# A nanobody against a Comamonas DUF4224 protein

The site on this DUF4224 domain-containing protein from Comamonas posed a mixed chemical problem. Its helices presented tryptophans and aliphatic side chains beside glutamates, and an adjoining loop was rich in lysine. A binder had to cover the greasy surface while accommodating charges of both signs.

Target sequence: MTGFLTKEERRELTGYRNQSPQIAWLKSKGLPFQIDEDRLIVMRSHVQQWIEGKPLVKSKGVNFSAVK

Starting nanobody (VHH): EVQLVESGGGLVQAGGSLRLSCAASGRTSSLLIMGWFRQAPGKERTFVARILLSLGLTYYADSVKGRFTISRDNAKNTVYLQMNSLKPEDTAIYYCAADKNFITDDGYDYWGQGTQVTVSS

Modelled complex:
């Protein structure tokens, strides 16, 4: 599966059950996310890029995946 | 507070296979990522492979893609490096490393003592 992380995968990745601390964790790592109708969305491809050592820098908080 | 112990190194013929193990002990629950590095005589230590312990996602150096496989057994706090189709240029001391934060590809927090791998032609 190459889409979004599941709820369980977000909990495993961040170590938190609740969305608010999950978001704080993602920000601390520079991992992009989006909120769609109160749902936290994290793309699997961004986590893959992160472990490849490619920093995912915020650009004015709009599109995190724009980092080359 | 975290100790890493590598094992499984040795002498092997070119084209052969070898499996390295790295056992982590201590406060391992805080570890986020583990990986393998190697250092050939007179050379700088270079990245080989890493694995995200939570999700099992992996990343490899180009020189080992398709030949090496990193894997984990979280119940044993152990990662493995399966090395197939070995070449003489794979000869190096192989180091296990582990990190708690992995914010960037900075140095890892913890390192093992290394295990020698020698590939003869």
């Amino acid at each position: 599966m190459t889409g979004f992380l599941t709820k369980e995968e977000r909990r495993e990745l961040t170590g938190y059950r609740n969305q608010s601390p999950q978001i704080a964790w993602l920000k601390s790592k520079g991992l992009p996310f989006q909120i769609d109708e109160d749902r936290l969305i994290v793309m699997r491809s961004h986590v893959q890029q992160w472990i490849e050592g490619k920093p995912l820098v915020k650009s004015k908080g709009v599109n995190f995946s724009a980092v080359k | 507070e975290v100790q890493l112990v590598e094992s499984g190194g040795g002498l092997v013929q070119a084209g052969g296979s070898l499996r390295l193990s790295c056992a982590a002990s201590g406060r391992t629950s805080s570890l986020l990522i583990m990986g393998w590095f190697r250092q050939a005589p007179g050379k700088e230590r270079t990245f080989v492979a890493r694995i995200l312990l939570s999700l099992g996602l992996t990343y490899y150096a180009d020189s080992v893609k398709g030949r090496f496989t990193i894997s984990r057994d979280n119940a044993k706090n152990t990662v493995y490096l399966q090395m197939n189709s070995l070449k003489p240029e794979d000869t190096a001391i192989y180091y296990c490393a582990a990190d708690k934060n992995f914010i960037t590809d900075d140095g890892y927090d913890y390192w093992g003592q290394g295990t020698q791998v020698t590939v003869s032609s």

Every structure and binding effect described here was predicted by computation, and none was measured. Residues are numbered sequentially along each chain, without an antibody numbering scheme.

In the starting model, the binder's CDR1 lay against target Trp25, Trp50 and Ile51. CDR2 stretched from target Leu5 and Leu13 to the helix bearing Val47 through Glu52, and CDR3 reached target Lys29, Trp50 and Ile51. Each trial made replacements in the running best, initially the starting nanobody.

## CDR2 and CDR3 on the helical face

Trial 1 put lysine in place of Leu55 and arginine in place of Phe102. The leucine had rested on target Leu5, Glu9 and Leu13, while the phenylalanine had covered target Trp50 and Ile51 and made a backbone hydrogen bond to Trp50. Predicted binding was far weaker, and no reliable pose emerged. Bringing charges onto largely nonpolar patches was the likely problem, though either replacement could have been responsible.

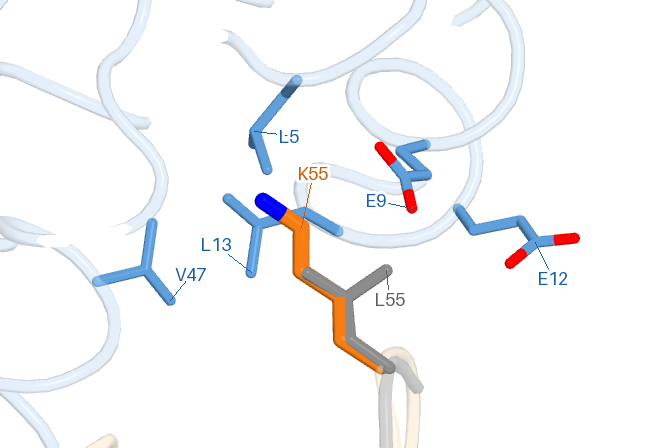
Lysine in place of Leu55, overlaid on the earlier pose near target Leu5, Glu9 and Leu13, with the old side chain gray, the new one orange and target residues blue. Only one of the repeated predictions is pictured each time, with dashes for its possible hydrogen bonds; the text follows the consensus of the predictions, so the two can differ.

Trial 2 tested lysine in place of Asn101, whose backbone had bonded to target Lys29, and serine in place of Ile103, which had grazed target Ser28 and Lys29. The pair was predicted to bind better and became the running best. The pose shifted: Lys101 hydrogen-bonded to the backbone of target Glu12 and, through its own backbone, to target Trp25 and Lys29, while the Ser103 backbone also bonded to Lys29. Binder Phe102 moved from target Trp50 and Ile51 to Tyr16 and Trp25, and binder Leu52 took over target Leu13 from Leu55. The added hydrogen bonds plausibly anchored CDR3, but neither replacement could be credited alone.

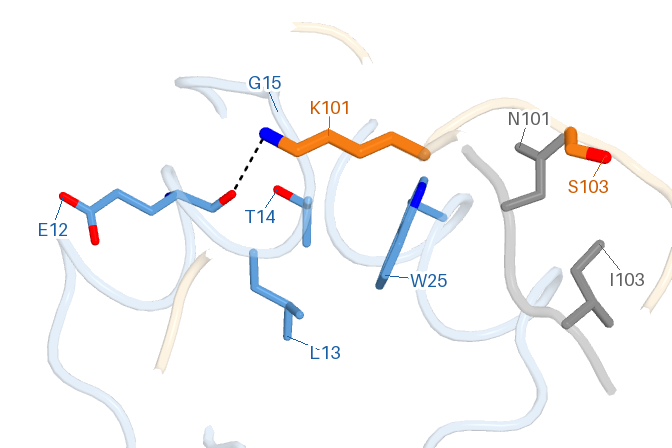
Lysine in place of Asn101 and serine in place of Ile103 near target Glu12, Thr14 and Trp25, with the old binder overlaid on the new pose.

In trial 3, proline in place of Lys100 altered a CDR3 residue that had only brushed target Lys29. The replacement was predicted to be neutral and was not kept. Proline made the same glancing contact, and binder Leu55 picked up target Val47. The lysine side chain apparently contributed little.

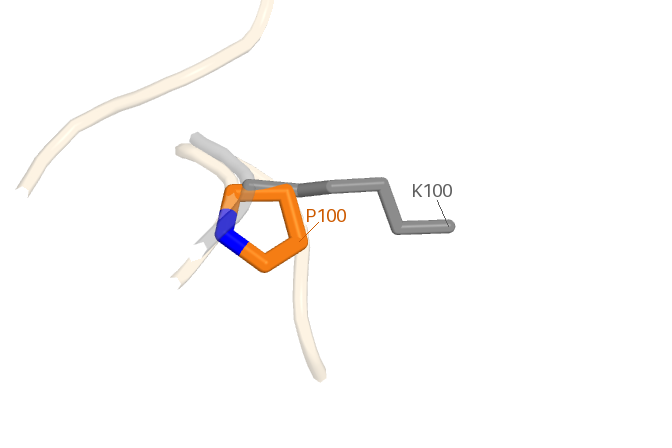
Proline in place of Lys100, with no target residue near enough to draw.

Trial 4 combined isoleucine in place of Leu52, which had touched target Leu13 and Ile51, with arginine in place of Gly107, which had no persistent contact. The variant underperformed in silico. Ile52 traded target Leu13 for Trp50, and Arg107 lay against target Lys58 and Lys60, close to the latter's positive charge. Repulsion, the altered branching at position 52, or both could have explained the loss.

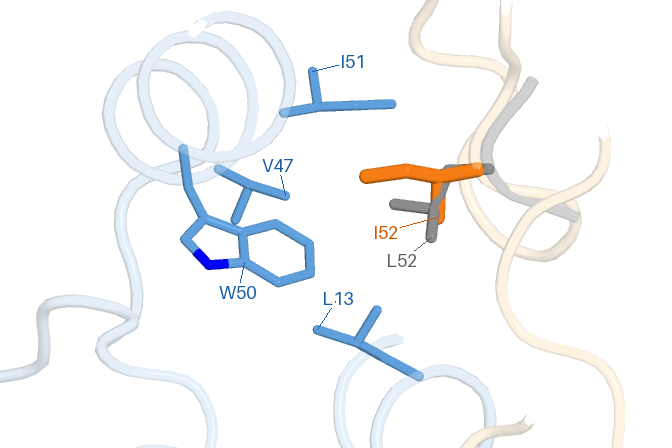
Isoleucine in place of Leu52, with target Leu13, Val47, Trp50 and Ile51.

Trial 5 changed that CDR2 position alone, with tyrosine in place of Leu52 between target Leu13 and Ile51. It ranked far worse, and the complex could not be modelled with confidence. A large ring with a polar tip probably did not fit the space that leucine had filled.

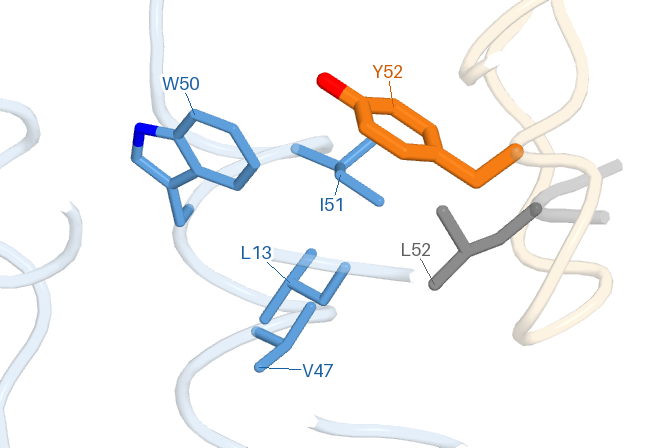
Tyrosine in place of Leu52, with target Leu13, Val47, Trp50 and Ile51.

Trial 6 introduced histidine in place of Ser54, which had sat against target Glu12, and leucine in place of CDR3's Asp106, which had skimmed target Pro55. The combination was predicted to be strongly deleterious. His54 still met Glu12, and Leu106 only grazed target Pro55 and Lys58. These contacts did not explain the drop, although removing an acid near the target's lysines may have contributed.

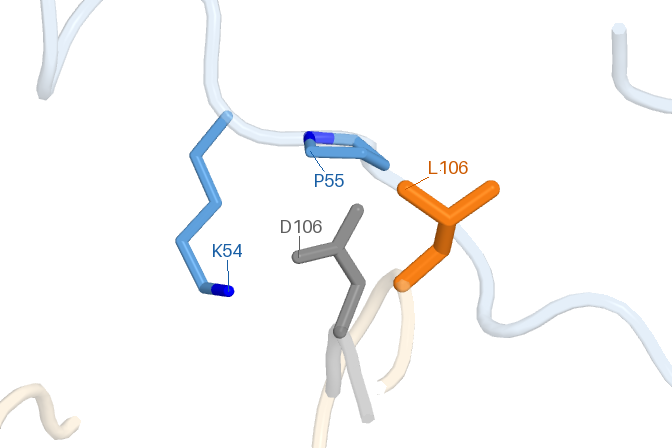
Leucine in place of Asp106, with target Lys54 and Pro55.

Trial 7 restored asparagine in place of Lys101 and added tyrosine in place of Phe102. The old residues had bonded to target Glu12, Trp25 and Lys29 and covered target Tyr16 and Trp25, respectively. Predicted binding was much weaker. Asn101 kept bonds to Trp25 and Lys29 and reached the backbone of target Thr14 instead of Glu12, while Tyr102 left both aromatic partners and merely brushed Lys29. Lost ring packing was a plausible cause, inseparable here from the loss of lysine.

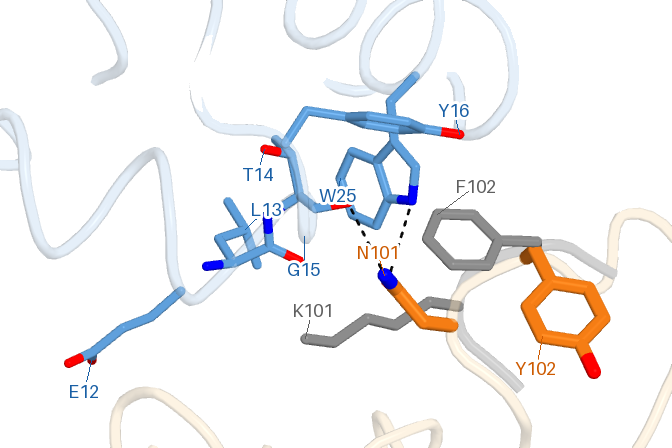
Asparagine in place of Lys101 and tyrosine in place of Phe102, with target Glu12, Thr14, Tyr16 and Trp25.

## CDR2 and its neighbours along the rim

Trial 8 paired valine in place of Leu55, then resting on target Leu5 and Glu9, with phenylalanine in place of CDR3's Tyr108, which had lightly touched target Leu56. The design was predicted to bind far worse. Val55 retained only Glu9, and Phe108 made faint contacts with target Pro55, Leu56 and Lys58. Valine may have been too short to reach target Leu5.

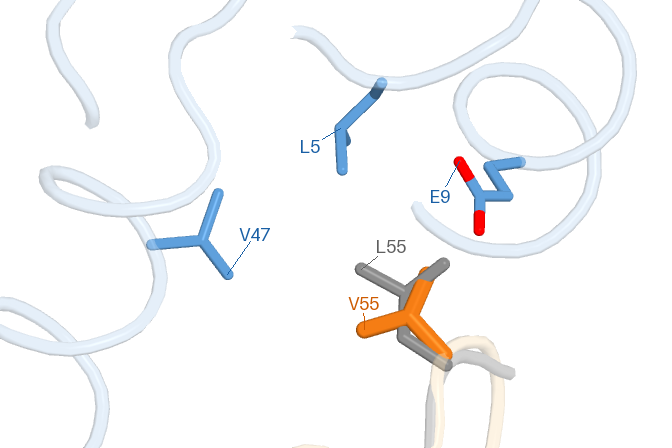
Valine in place of Leu55, with target Leu5, Glu9 and Val47.

Trial 9 used serine in place of Leu52 and glutamine in place of Ser54, changing the residues that had met target Leu13 and Ile51, and target Glu12, respectively. The variant underperformed badly in silico and gave no dependable pose. A small polar residue at 52 would have left greasy surface uncovered, though the larger residue at 54 might also have interfered.

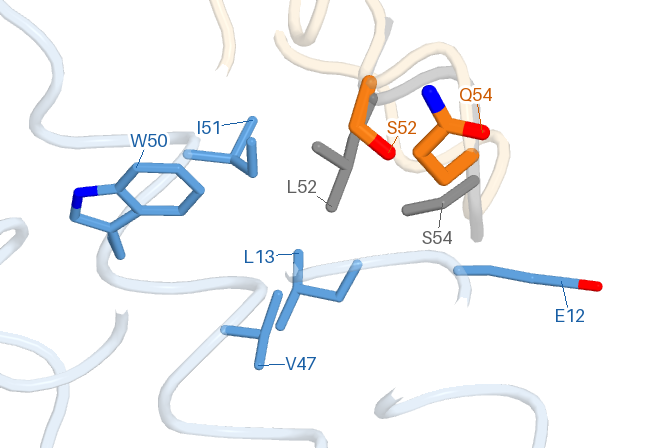
Serine in place of Leu52 and glutamine in place of Ser54, with target Glu12, Leu13 and Ile51.

Trial 10 brought methionine in place of Leu55, the partner of target Leu5 and Glu9, and valine in place of Thr58, whose backbone had bonded to target Gln48. It ranked worse. Met55 kept Leu5 but exchanged Glu9 for target Val47, and Val58 preserved the backbone bond. Methionine's flexibility or the missing threonine hydroxyl could have mattered, but the contacts settled neither.

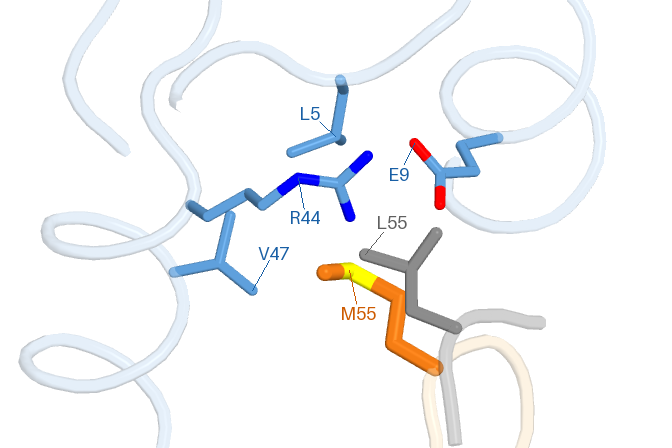
Methionine in place of Leu55, with target Leu5, Glu9, Arg44 and Val47.

Trial 11 placed glycine in place of Asp105, a CDR3 residue without a lasting target contact. Predicted binding was essentially unchanged, and aspartate stayed. Gly105 grazed target Lys58 and binder Asp106 settled against target Pro55, suggesting that the acid at 105 was dispensable in this design.

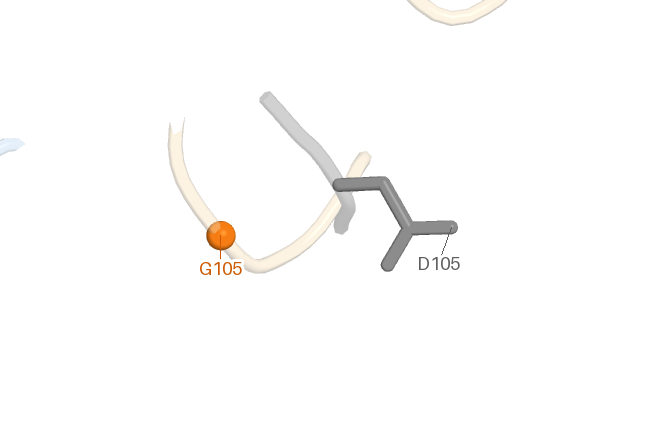
Glycine in place of Asp105, with no target residue close enough to show.

In trial 12, phenylalanine in place of Leu57 enlarged a side chain lying on target Val47 and Gln48. The variant ranked about level with the running best and was not adopted. The ring kept both partners and added target Arg44, while binder Arg50 gained packing against target Ile51 and binder Leu52 lost it. There seemed to be room for bulk here, but no reward.

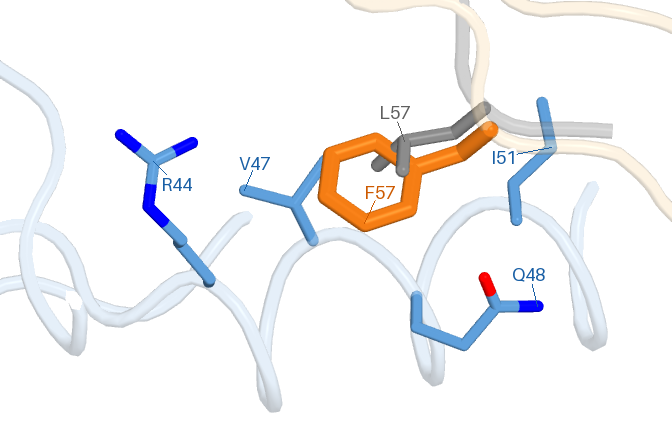
Phenylalanine in place of Leu57, with target Arg44, Val47, Gln48 and Ile51.

Trial 13 tried tyrosine in place of Leu55, over target Leu5 and Glu9, with asparagine in place of Asp106, at the edge of target Pro55. Together they were predicted to be highly deleterious, and no trustworthy pose was found. The ring may have crowded its patch, and the amide removed a charge near the lysine-rich loop.

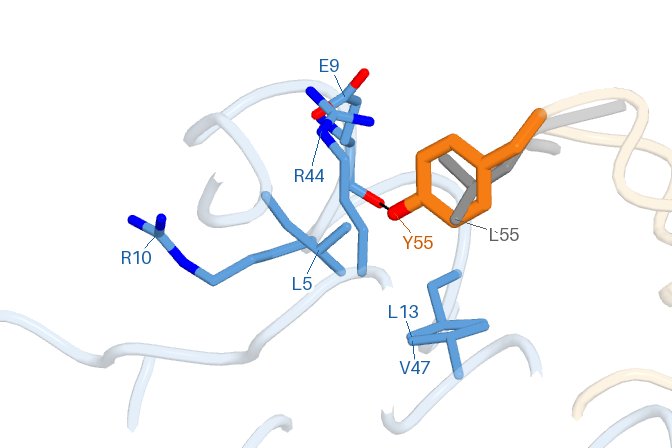
Tyrosine in place of Leu55, with target Leu5, Glu9, Leu13 and Val47.

Trial 14 joined aspartate in place of Tyr59, which had leaned on target Glu52, to proline in place of Lys100, which had brushed target Lys29. This design outperformed the running best in silico, and both replacements were carried forward. Asp59 remained beside Glu52 despite their like charges and formed a salt bridge with target Lys68. Binder Phe47, in the framework, also met Lys68, while binder Ile33 and Arg50 gained packing on target Ile51 as Leu52 lost it. Because proline alone had been neutral, aspartate was the likelier contributor, perhaps by attracting the target's basic tail.

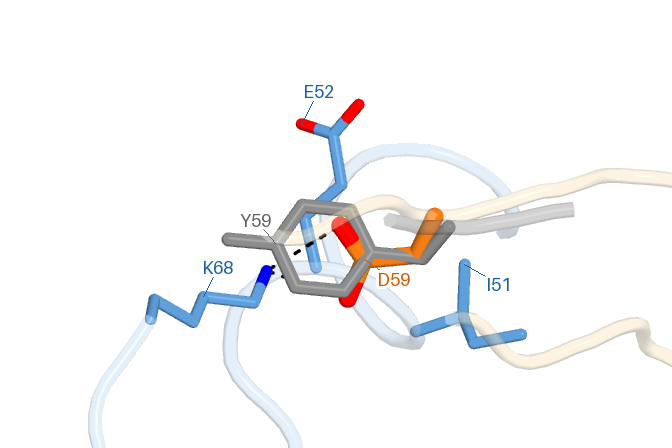
Aspartate in place of Tyr59, with target Ile51, Glu52 and Lys68.

## The lysine-rich loop and the tryptophan patch

Trial 15 tested phenylalanine in place of Tyr108 alone, at a position now resting on target Leu56. Predicted binding was stronger, making this the running best. Phe108 only lightly touched target Leu56 and Lys58, so the contacts did not account for the gain. The result did point to Val55 as the liability in trial 8, although the background had since changed.

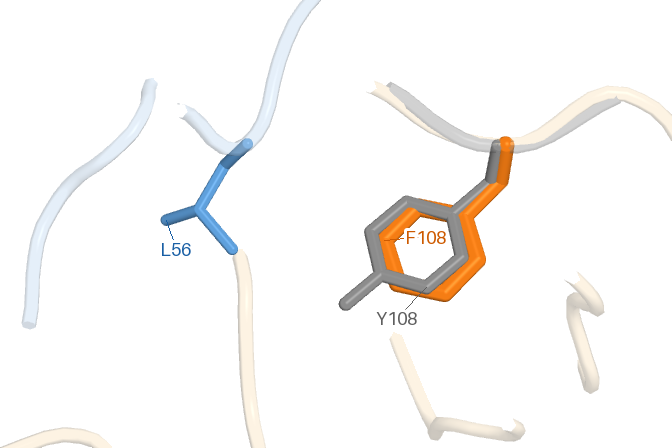
Phenylalanine in place of Tyr108, with target Leu56.

Trial 16 set isoleucine in place of CDR1's Leu32, which had lain on target Trp25, and threonine in place of Leu52, which had lain on target Leu13. The variant ranked far worse and lacked a credible pose. Both new side chains branched next to the backbone and may have fitted poorly. Every departure from Leu52 had now accompanied a loss, though only tyrosine had been tested alone.

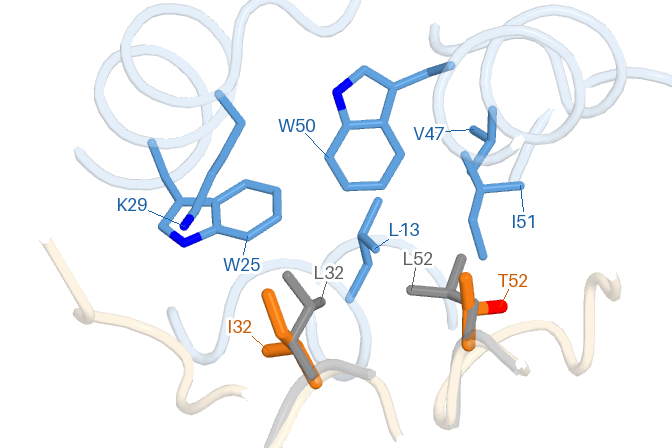
Isoleucine in place of Leu32 and threonine in place of Leu52, overlaid on the earlier pose near target Leu13, Trp25, Trp50 and Ile51.

With proline in place of Asp109, trial 17 changed a CDR3 residue that had formed a salt bridge with target Lys58. The replacement was predicted to be neutral and was left out. Pro109 had no stable contact, and binder Glu44 gained a hydrogen bond to target Ser65. The bridge was either worth little or offset by the new bond.

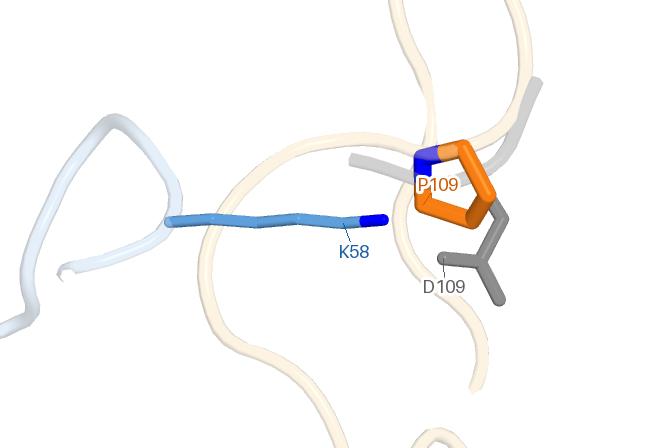
Proline in place of Asp109, with target Lys58.

Trial 18 put arginine in place of Asp99, the salt-bridge partner of target Lys54, and valine in place of Gly107, which had skimmed the target loop from Lys54 to Lys58. The pair was predicted to bind much worse. The pose shifted, and neither new residue held a contact. Binder Ile33 and Arg50 lost interactions with Lys54, and binder Phe47 lost target Leu56. Charge reversal, added bulk or both probably displaced the loop.

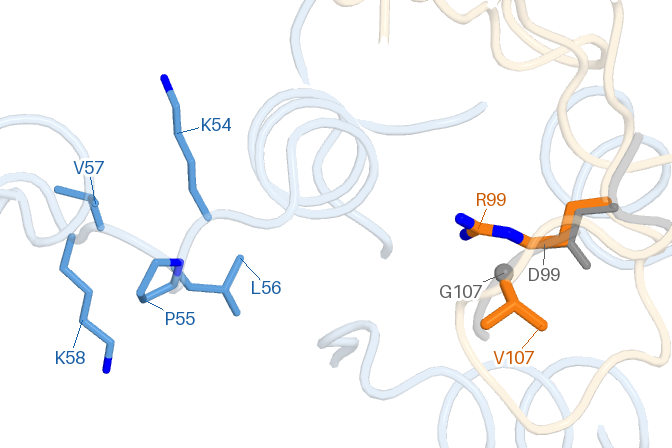
Arginine in place of Asp99 and valine in place of Gly107, with target Lys54, Pro55, Leu56, Val57 and Lys58.

Trial 19 examined phenylalanine in place of Leu32, the CDR1 contact with target Trp25. It underperformed in silico. The ring kept Trp25 and added target Lys29 and Trp50, so lost contacts were not the explanation. The extra bulk may have strained the fit.

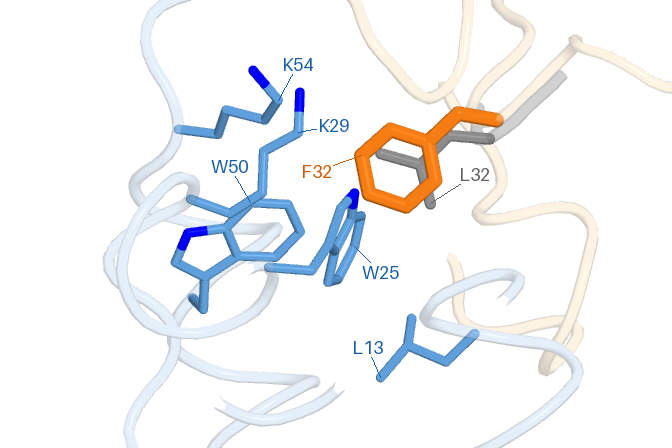
Phenylalanine in place of Leu32, with target Leu13, Trp25, Lys29 and Trp50.

## The assembled interface

The best design came from trial 15 and carried Asp59, Pro100, Lys101, Ser103 and Phe108. It ranked far better than the starting nanobody, with a confidently modelled interface.

Final sequence: EVQLVESGGGLVQAGGSLRLSCAASGRTSSLLIMGWFRQAPGKERTFVARILLSLGLTDYADSVKGRFTISRDNAKNTVYLQMNSLKPEDTAIYYCAADPKFSTDDGFDYWGQGTQVTVSS

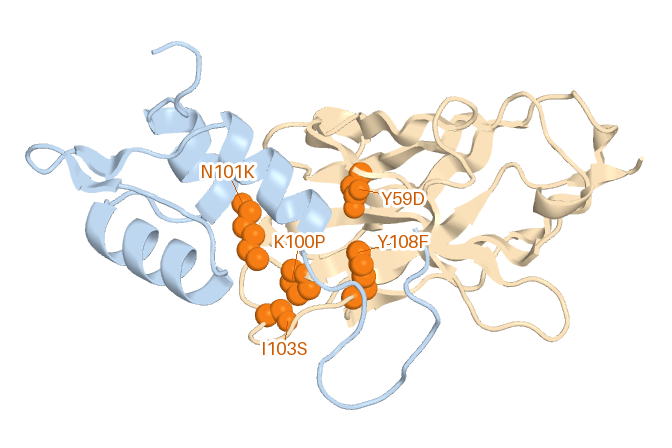
The whole final complex, with the target pale blue, the binder pale orange and side chains that differ from the start as orange spheres.

On the helical face, the predictions favored leucine at binder position 32 against target Trp25, at 52 against target Leu13, and at 55 against target Leu5, Glu9 and Val47. Position 57, over target Val47 and Gln48, accepted either leucine or phenylalanine. In CDR3 they favored Lys101 and Ser103 bonding to the target's Glu12, Trp25 and Lys29 region, with Phe102 on target Tyr16 and Trp25.

Toward the basic loop, the preferred design offered acids and left room. Binder Asp99 and Asp106 paired with target Lys54, binder Gly107 stayed small, and binder Ile33, Phe47 and Arg50 held the stretch from target Ile51 to Leu56. Phenylalanine was favored over tyrosine at 108, and aspartate appeared useful at 59, although its bridge to target Lys68 was not among the final contacts. Binder Asp105 and Asp109 both met target Lys58, yet each had been replaceable when tested.

The predictions argued against rings at binder positions 32 and 52. With less certainty, since those replacements came in pairs, they also discouraged other changes to Leu52, Leu55 or Phe102, enlarging Ser54 or Gly107, removing the acids at 99 and 106, and adding positive charge opposite the target's lysines.